Q: The target is peptide deformylase from Gammaproteobacteria.
Target sequence: MAILEILKYPHTNLKKKVEKINIINNNIINITNSMIETMIHNNGIGLAAPQVNINKQIIVISINEKIKPLILINPIIILKKGITTNTEGCLSFPDVFVKVKRNKIIKVIFFDLNGKKNLFLADNLLSICIQHEIDHLNGITLYDKMSTLKKKLIQK
Starting minibinder, the first baseline: QSLYLYFSFDDSKSLEENYKEFVKKVKEYLKEFLKQPFSDEFKKIILEFLFISFLDLYDRDERF

Predicted starting complex, target first:
């Protein structure tokens, strides 16, 4: 069990589009379990592999302590409906909060750690969290969601 | 408070068995979804897309 270092803005590896996982082996399982422990240790509700300097399409989501973390490997959003605006934080942007428009309802397909195909339809917070973490897999962060003014304020 | 539908395709089961399990999950989701304060038009759109979702998952391996 390992707590991983979380990359912080302006680390350039946060800007990288990461690779699909072709084979789910013990290394992927170990990375995913370490990501879960890292997310929980830092009181996060979501973590994407690029935030811990892993160039793989892995997301973990924990909405509350009663639900086991959701693990998404190679996730693809195949339905987007509605708009909701919410204030988002990110473990890679300490003390920064951004109002972001997201789709209110999404349908996402992905693989689990057993290599099985999964479908997840979610609204509201779960929809927002999954969209946020999928952005990380494409090198998109809260920095890209900020106004020009807010970008200038955090670059000092 | 998020509402969700979670379905895992079981490769050890037939297509029909997987579809029956999917329908069971959809029915559970709909019991709560129809209570939400969405417009009737929005609810109708979501209902139509729920059953297409099984085919999206079944047919799509190369999208991963």
């Amino acid at each position: 069990m390992a707590i991983l270092e979380i990359l912080k803005y302006p680390h350039t590896n946060l800007k990288k589009k990461v690779e699909k996982i072709n084979i789910i082996n013990n290394n992927i399982i170990n990375i995913t379990n370490s990501m879960i422990e890292t997310m929980i240790h830092n009181n996060g509700i979501g973590l994407a592999a690029p935030q811990v300097n892993i160039n793989k399409q892995i997301i973990v989501i924990s909405i509350n302590e009663k639900i086991k973390p959701l693990i998404l490997i190679n996730p693809i959003i195949i339905l987007k409906k509605g708009i909701t605006t919410n204030t988002e934080g990110c473990l890679s942007f300490p003390d920064v909060f951004v109002k972001v428009k997201r789709n209110k309802i999404i349908k996402v397909i992905f693989f689990d750690l057993n290599g099985k195909k999964n479908l997840f339809l979610a609204d509201n917070l779960l929809s927002i969290c999954i969209q946020h973490e999928i952005d990380h897999l494409n090198g998109i962060t809260l920095y890209d969601k900020m106004s020009t003014l807010k970008k200038k304020l955090i670059q000092k | 408070q998020s509402l969700y539908l979670y379905f895992s395709f079981d490769d050890s089961k037939s297509l029909e068995e997987n579809y029956k399990e999917f329908v069971k999950k959809v029915k559970e989701y709909l019991k709560e979804f129809l209570k939400q304060p969405f417009s009737d038009e929005f609810k109708k759109i979501i209902l139509e897309f729920l059953f297409i979702s099984f085919l999206d998952l079944y047919d799509r391996d190369e999208r991963f």
Structures and binding effects here are all inferred by computation, not observed. Round 1 makes two changes in the binder: F33Y on its first helix and Y58D on its second. What happens to the baseline?

A: The modelled interface deteriorates badly, so the starting design remains the baseline. There, binder Phe33 only grazes the target's Ile105, while Tyr58 forms a hydrogen bond through its backbone to the target's Lys117. The new side chains can't be placed with any confidence. An acid near a lysine should be attractive, so charge doesn't explain the drop, and the contacts don't show which change matters more.

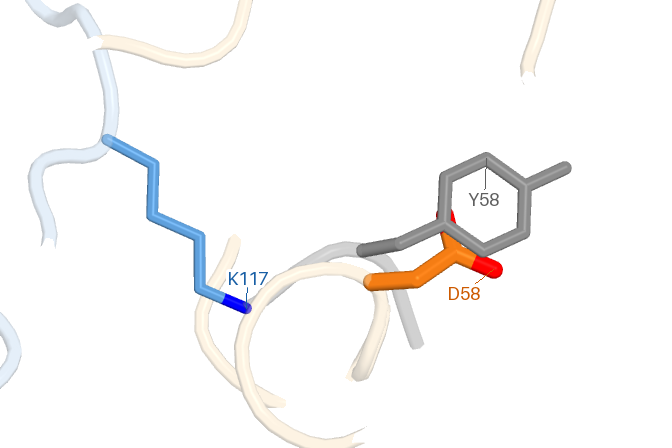
Close-up of Y58D beside target Lys117, with the old side chain in gray, the new one in orange and the target in blue. Throughout, dashed lines are the polar contacts of just the one model drawn; the text follows the consensus of the predictions, so the two can differ.

Q: Round 2 returns to the starting design with four changes: Y4W on the first strand, and F42E, R60F and E62Q on the second helix. How does that go?

A: This set is predicted to destabilize the complex, and the baseline stands. Binder Tyr4 packs against the target's Phe120, Ala122 and Leu126; Phe42 covers Lys81 and Ile105; Arg60 lies on Ile109; Glu62 has only a marginal contact with Lys20. None of the replacements has a dependable modelled position. One plausible contributor is F42E, which puts a charged side chain where a nonpolar ring had covered Ile105. With four changes made together, that remains a suspicion.

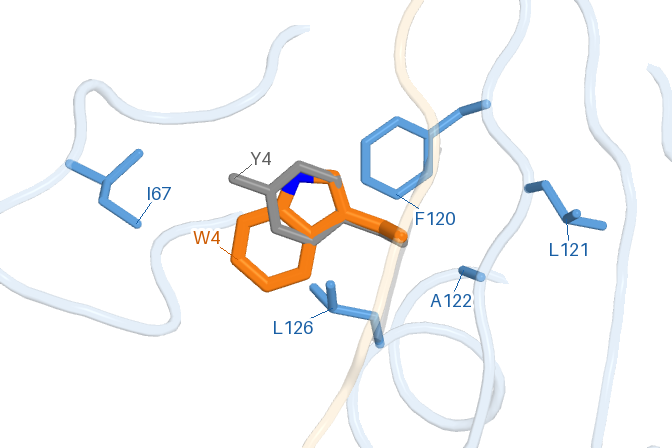
Close-up of Y4W with target residues Ile67, Phe120, Leu121, Ala122 and Leu126.

Q: Round 3 tries F42Y and D56Y, both on the binder's second helix and again on the starting design. Does adding two tyrosines help?

A: No, the pair is predicted to diminish binding severely, and the baseline is unchanged. Phe42 starts out packed on the target's Lys81 and Ile105, and Asp56 just brushes Ile78. Where the two tyrosines would settle is unclear. F42Y is a modest change that keeps the ring and adds a hydroxyl, whereas D56Y swaps a small acid for a bulky aromatic. That makes D56Y the likelier problem, though this round can't separate them.

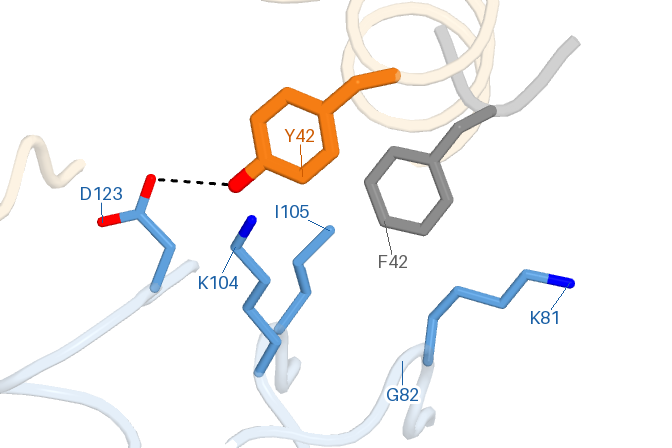
Close-up of F42Y with target residues Lys81, Gly82, Lys104, Ile105 and Asp123.

Q: Round 4 puts F7K on the first strand and S53Q on the second helix of the starting design. What do the predictions say?

A: The complex is predicted to be strongly destabilized, so neither change is kept. Binder Phe7 pairs backbone to backbone with the target's Leu119, and Ser53 both hydrogen-bonds to and packs on Lys107. Neither new side chain gets a reliable placement. Glutamine is still polar but much larger than serine, so it may not fit as neatly against Lys107. The lysine at position 7 is an equally open suspect.

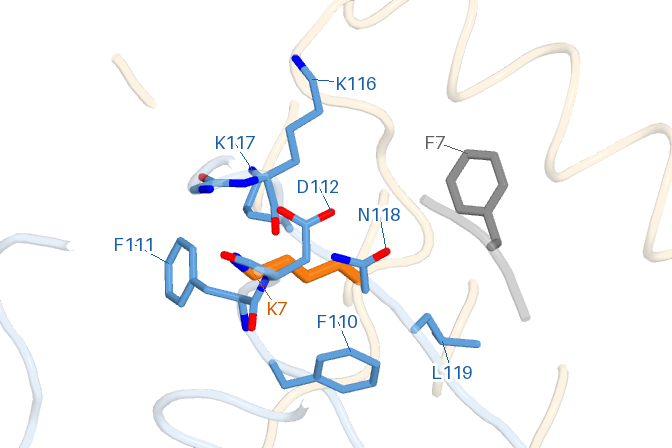
Close-up of F7K, the variant laid onto the earlier design's pose, with target residues Phe110, Phe111, Asp112, Gly115, Lys116, Lys117, Asn118 and Leu119.

Q: Round 5 brings F42Y back, this time with L5F on the first strand. Both are made on the starting design. Better or worse?

A: Better: the modelled interface improves, and this two-change design becomes the baseline. At position 5 the backbone pairing with the target's Leu121 survives, and the new phenylalanine also packs on Leu119 and Leu121. Tyr42 stays on Ile105, gives up Lys81 and gains a hydrogen bond to Asp123. Ser2 loses its hydrogen bonds to the target backbone at Asp123, Leu125 and Leu126. The likely reason for the gain is the larger nonpolar surface Phe5 offers two leucines, but the credit can't be divided between the changes.

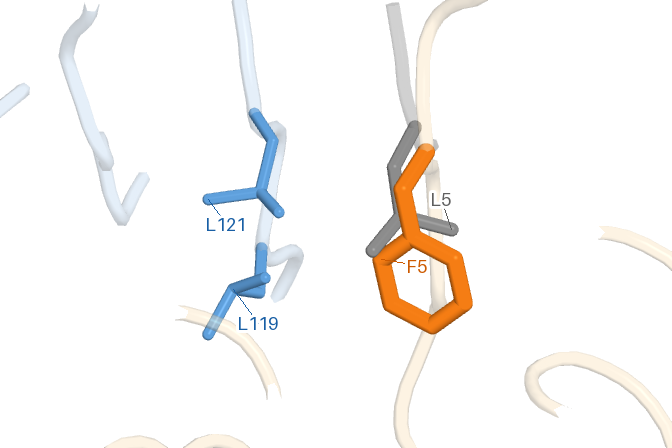
Close-up of L5F with target residues Leu119 and Leu121.

Q: On the new baseline, round 6 changes two second-helix residues, F49L and S53D. What is the result?

A: Binding is predicted to fall sharply, and the round 5 design stays. Binder Phe49 covers a broad stretch of the target, from Leu79 to Lys81 and Ile105 to Lys107, plus Leu121. Ser53 hydrogen-bonds to Lys107 and packs on Leu119. The replacements have no trustworthy pose. Aspartate's negative charge should suit Lys107, so simple charge matching doesn't account for the loss, and the contacts offer no clear explanation.

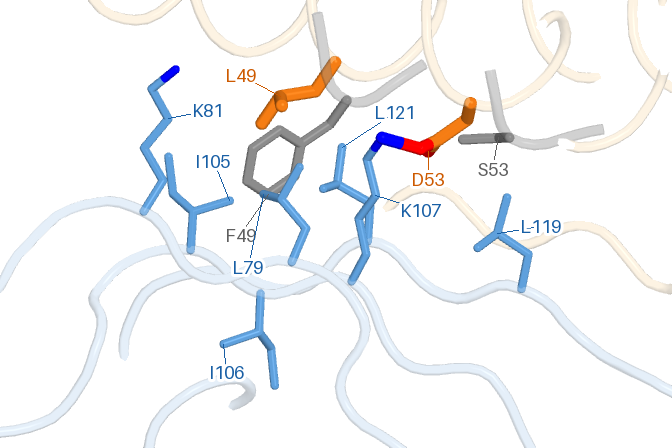
Close-up of F49L and S53D with target residues Leu79, Lys81, Ile105, Ile106, Lys107, Leu119 and Leu121.

Q: Round 7 makes four changes to the same baseline: S8E on the first strand, D10W in the loop after it, F49M on the second helix and F64V at the very end of the chain. And the outcome?

A: The modelled interface deteriorates by a wide margin, and the baseline holds. Ser8 hydrogen-bonds to the target's Asn118, Asp10 has a slight contact with Lys116, and Phe49 covers its broad patch. Phe64 reaches Ile76, Ile109, Phe110, Phe111 and Lys117, with a backbone hydrogen bond to Lys20. No new side chain is placed confidently. Valine is much smaller than phenylalanine and has no ring, so F64V may give up much of that nonpolar contact, but it is one change among four.

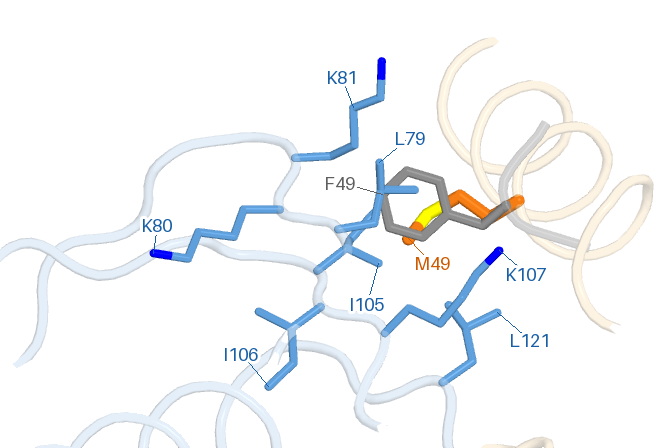
Close-up of F49M with target residues Leu79, Lys80, Lys81, Ile105, Ile106, Lys107 and Leu121.

Q: Round 8 tests F49L again, with R60M, R63N and F64Q, all near or at the end of the binder and all on the round 5 design. Does this company suit it?

A: It doesn't; the set is predicted to destabilize the complex, and the baseline remains. Leu49 keeps Leu79, Leu121 and its backbone hydrogen bond to Lys107, but covers less of the target than Phe49 did. Met60 packs on Ile109, Phe111 and Lys117. Asn63 loses Arg63's contacts with Asn74 and Phe111, and Gln64 has no lasting contact at all. A polar, ringless glutamine is probably a poor substitute for phenylalanine beside Ile109, Phe110 and Phe111.

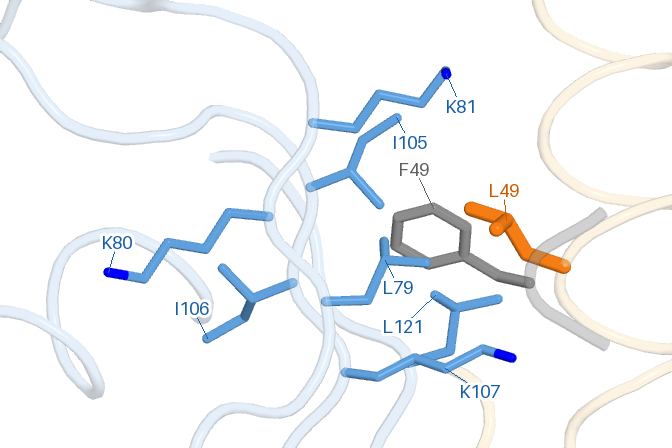
Close-up of F49L with target residues Leu79, Lys80, Lys81, Ile105, Ile106, Lys107 and Leu121.

Q: Round 9 gives F49L different partners, all on the first strand: L3H, Y6Q and S8T. The baseline is still the round 5 design. What now?

A: This combination is predicted to boost binding, and all four changes carry forward. His3 gains a hydrogen bond from its backbone to the target's Asp123. Gln6 keeps Tyr6's hydrogen bond to Asn118 and its packing on Phe120. Thr8 also keeps the bond to Asn118 and adds packing on Lys116 and Asn118. Leu49 again covers less than Phe49, and the binder's end loses backbone bonds to Asn74 and Lys20. Polar side chains at 6 and 8 plausibly suit polar Asn118. No single change earns the credit, but F49L is evidently not enough to sink a design.

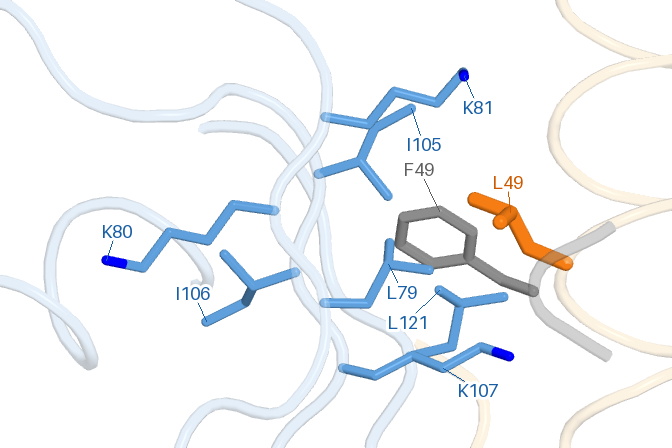
Close-up of F49L in its round 9 setting, with target residues Leu79, Lys80, Lys81, Ile105, Ile106, Lys107 and Leu121.

Q: Round 10 makes I45L and I52F on the second helix of that improved baseline. Do these nonpolar swaps matter?

A: Hardly: predicted binding is about the same, and the baseline is kept as it was. Ile45 packs on the target's Lys81, while Leu45 merely skims Ile105. Position 52 has only a faint contact with Lys107 before and after. Both swaps keep a nonpolar side chain at a lightly used position, which probably explains the small effect.

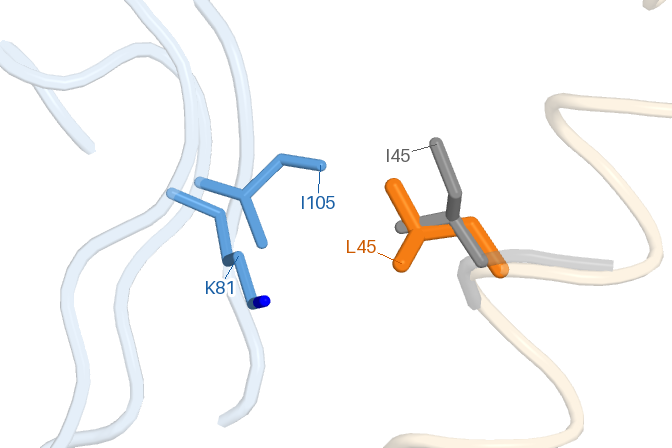
Close-up of I45L with target residues Lys81 and Ile105.

Q: Round 11 combines F9Y, just past the first strand, with R60I on the second helix, both on the round 9 design. Where does that lead?

A: To a large predicted gain in binding, and both changes join the baseline. Tyr9 keeps its backbone pairing with the target's Lys117 and now packs on it too. Ile60 trades Arg60's backbone hydrogen bond to Lys117 for packing on that residue. Elsewhere, Asp11 gains a salt bridge with Lys117, while Asp10 loses one with Lys116. Removing a positive charge beside Lys117 may help, but it can't be sufficient: R60F and R60M removed it too, in sets that did worse. F9Y may matter just as much.

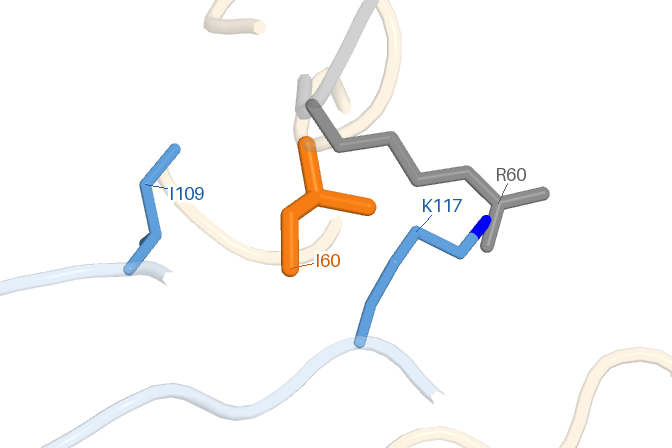
Close-up of R60I with target residues Ile109 and Lys117.

Q: From the round 11 baseline, round 12 makes L57T and D61V, both on the second helix. How does the design fare?

A: The complex is predicted to be much less stable, and neither change is kept. Binder Leu57 packs on the target's Leu119, a contact that threonine nearly loses. Asp61 packs on Lys117 and forms a salt bridge with it; Val61 has only a trace of contact there. An uncharged valine can't form that salt bridge, which probably contributes, although L57T may share the blame.

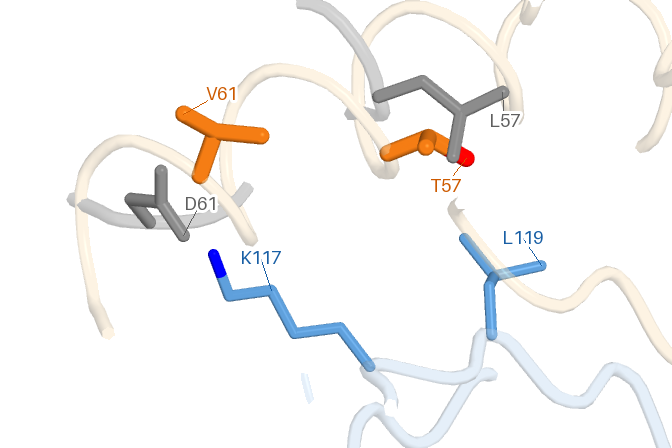
Close-up of D61V and L57T with target residues Lys117 and Leu119.

Q: Round 13 pairs two changes seen before, I45L and F64Q, on the round 11 design. What do they do here?

A: The modelled interface deteriorates greatly, leaving the baseline in place. Leu45 again slips from the target's Lys81 to a glancing contact with Ile105. Gln64 keeps only Phe111, losing Ile109, Phe110, Lys117 and the backbone bond to Lys20. Since I45L made little difference in round 10, suspicion falls on F64Q, where a polar side chain replaces an aromatic one on a largely nonpolar patch.

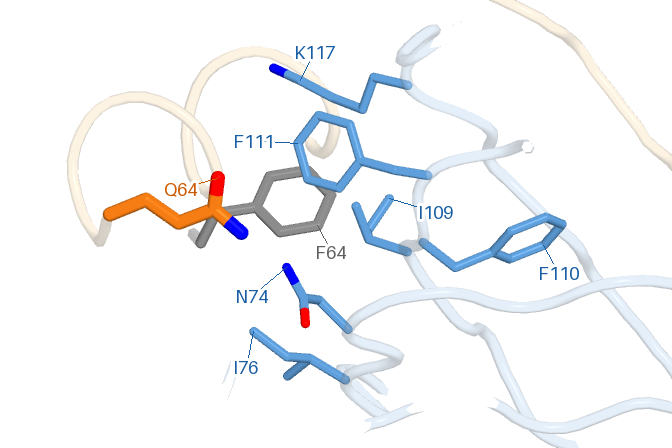
Close-up of F64Q with target residues Asn74, Ile76, Ile109, Phe110, Phe111 and Lys117.

Q: Round 14 keeps F64Q but joins it to Y9F, which undoes the earlier change at position 9. The baseline is still the round 11 design. Any different?

A: No, binding is again predicted to be far weaker, and the baseline survives. Phe9 keeps the backbone pairing with the target's Lys117 but not the packing, and Asp11 loses its salt bridge there. Gln64 is once more left with Phe111 alone. The likeliest common cause with round 13 is the missing aromatic ring at 64, though the return to Phe9 may add to the loss.

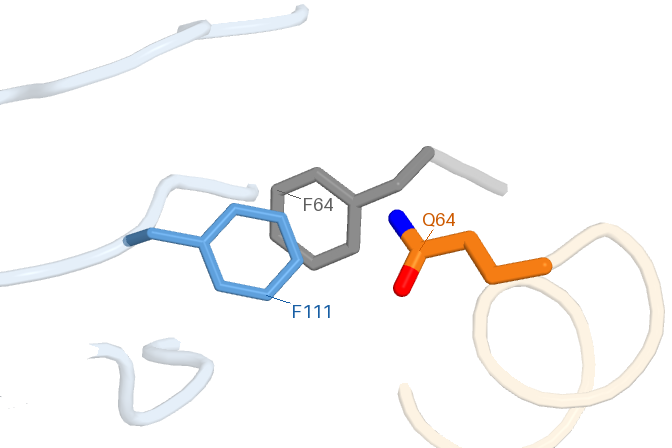
Close-up of F64Q, the old binder laid onto the new pose, with target residue Phe111.

Q: Round 15 revisits D61V, now beside E62K, on the same baseline. Does the new partner change the picture?

A: The design still comes out worse, if less drastically than with L57T, and the baseline stays. Val61 loses the salt bridge and nearly all contact with the target's Lys117. Position 62 has no lasting target contact either way. That points towards the lost negative charge at 61, without proving it.

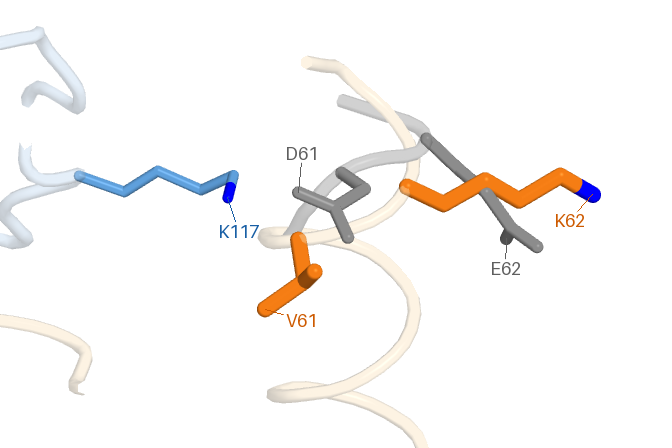
Close-up of D61V and E62K with target residue Lys117.

Q: Round 16 makes F5K on the first strand and D61E on the second helix, still on the round 11 design. What follows?

A: A steep predicted loss of stability, so the baseline is retained. Glu61 keeps both the packing and the salt bridge with the target's Lys117, and Lys5 keeps its backbone pairing with Leu121. The listed contacts alone therefore don't explain the size of the drop. A charged side chain beside Leu119 and Leu121 is the likelier culprit, though D61E isn't cleared.

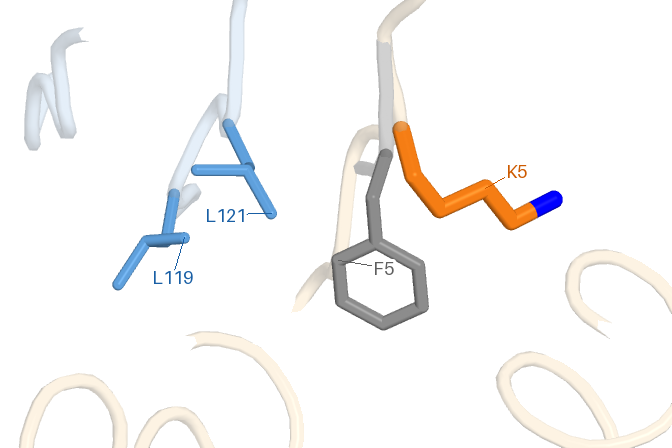
Close-up of F5K with target residues Leu119 and Leu121.

Q: Which design is the overall best, then?

A: The round 11 design, predicted to bind far better than the starting one. It carries L3H, L5F, Y6Q, S8T, F9Y, F42Y, F49L and R60I.
Final binder: QSHYFQFTYDDSKSLEENYKEFVKKVKEYLKEFLKQPFSDEYKKIILELLFISFLDLYDIDERF

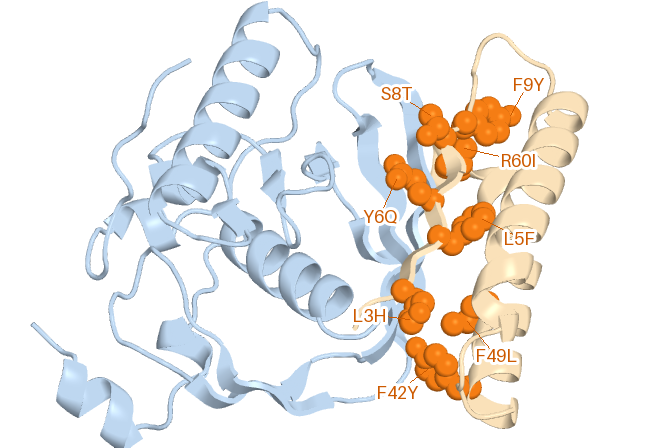
The whole final complex, with the target in pale blue, the binder in pale orange and the side chains that differ from the start as orange spheres.

Q: What does this target want from a binder?

A: The predictions favor a first strand that pairs its backbone with the target from Lys117 to Asp123. Along it, position 5 wants a large nonpolar side chain, not lysine, while 6 and 8 suit modest polar ones that meet Asn118. Tyrosine works at 9, against Lys117.

On the second helix, Tyr42 reaches Ile105 and Asp123, and nonpolar residues at 46, 49, 50 and 57 cover the target's leucines and isoleucines. Leucine is acceptable at 49 in the right company. Ser53 sits by Lys107, and both larger replacements tried there came in failing pairs. Isoleucine at 60 and an acid at 61 suit Lys117, while the chain's end wants phenylalanine at 64.

The things to avoid are losing that final ring, neutralizing Asp61 and placing charge among the leucines. The case against F64Q is the strongest, since it recurs in three losing sets; most of the others rest on changes made together, so they remain leanings.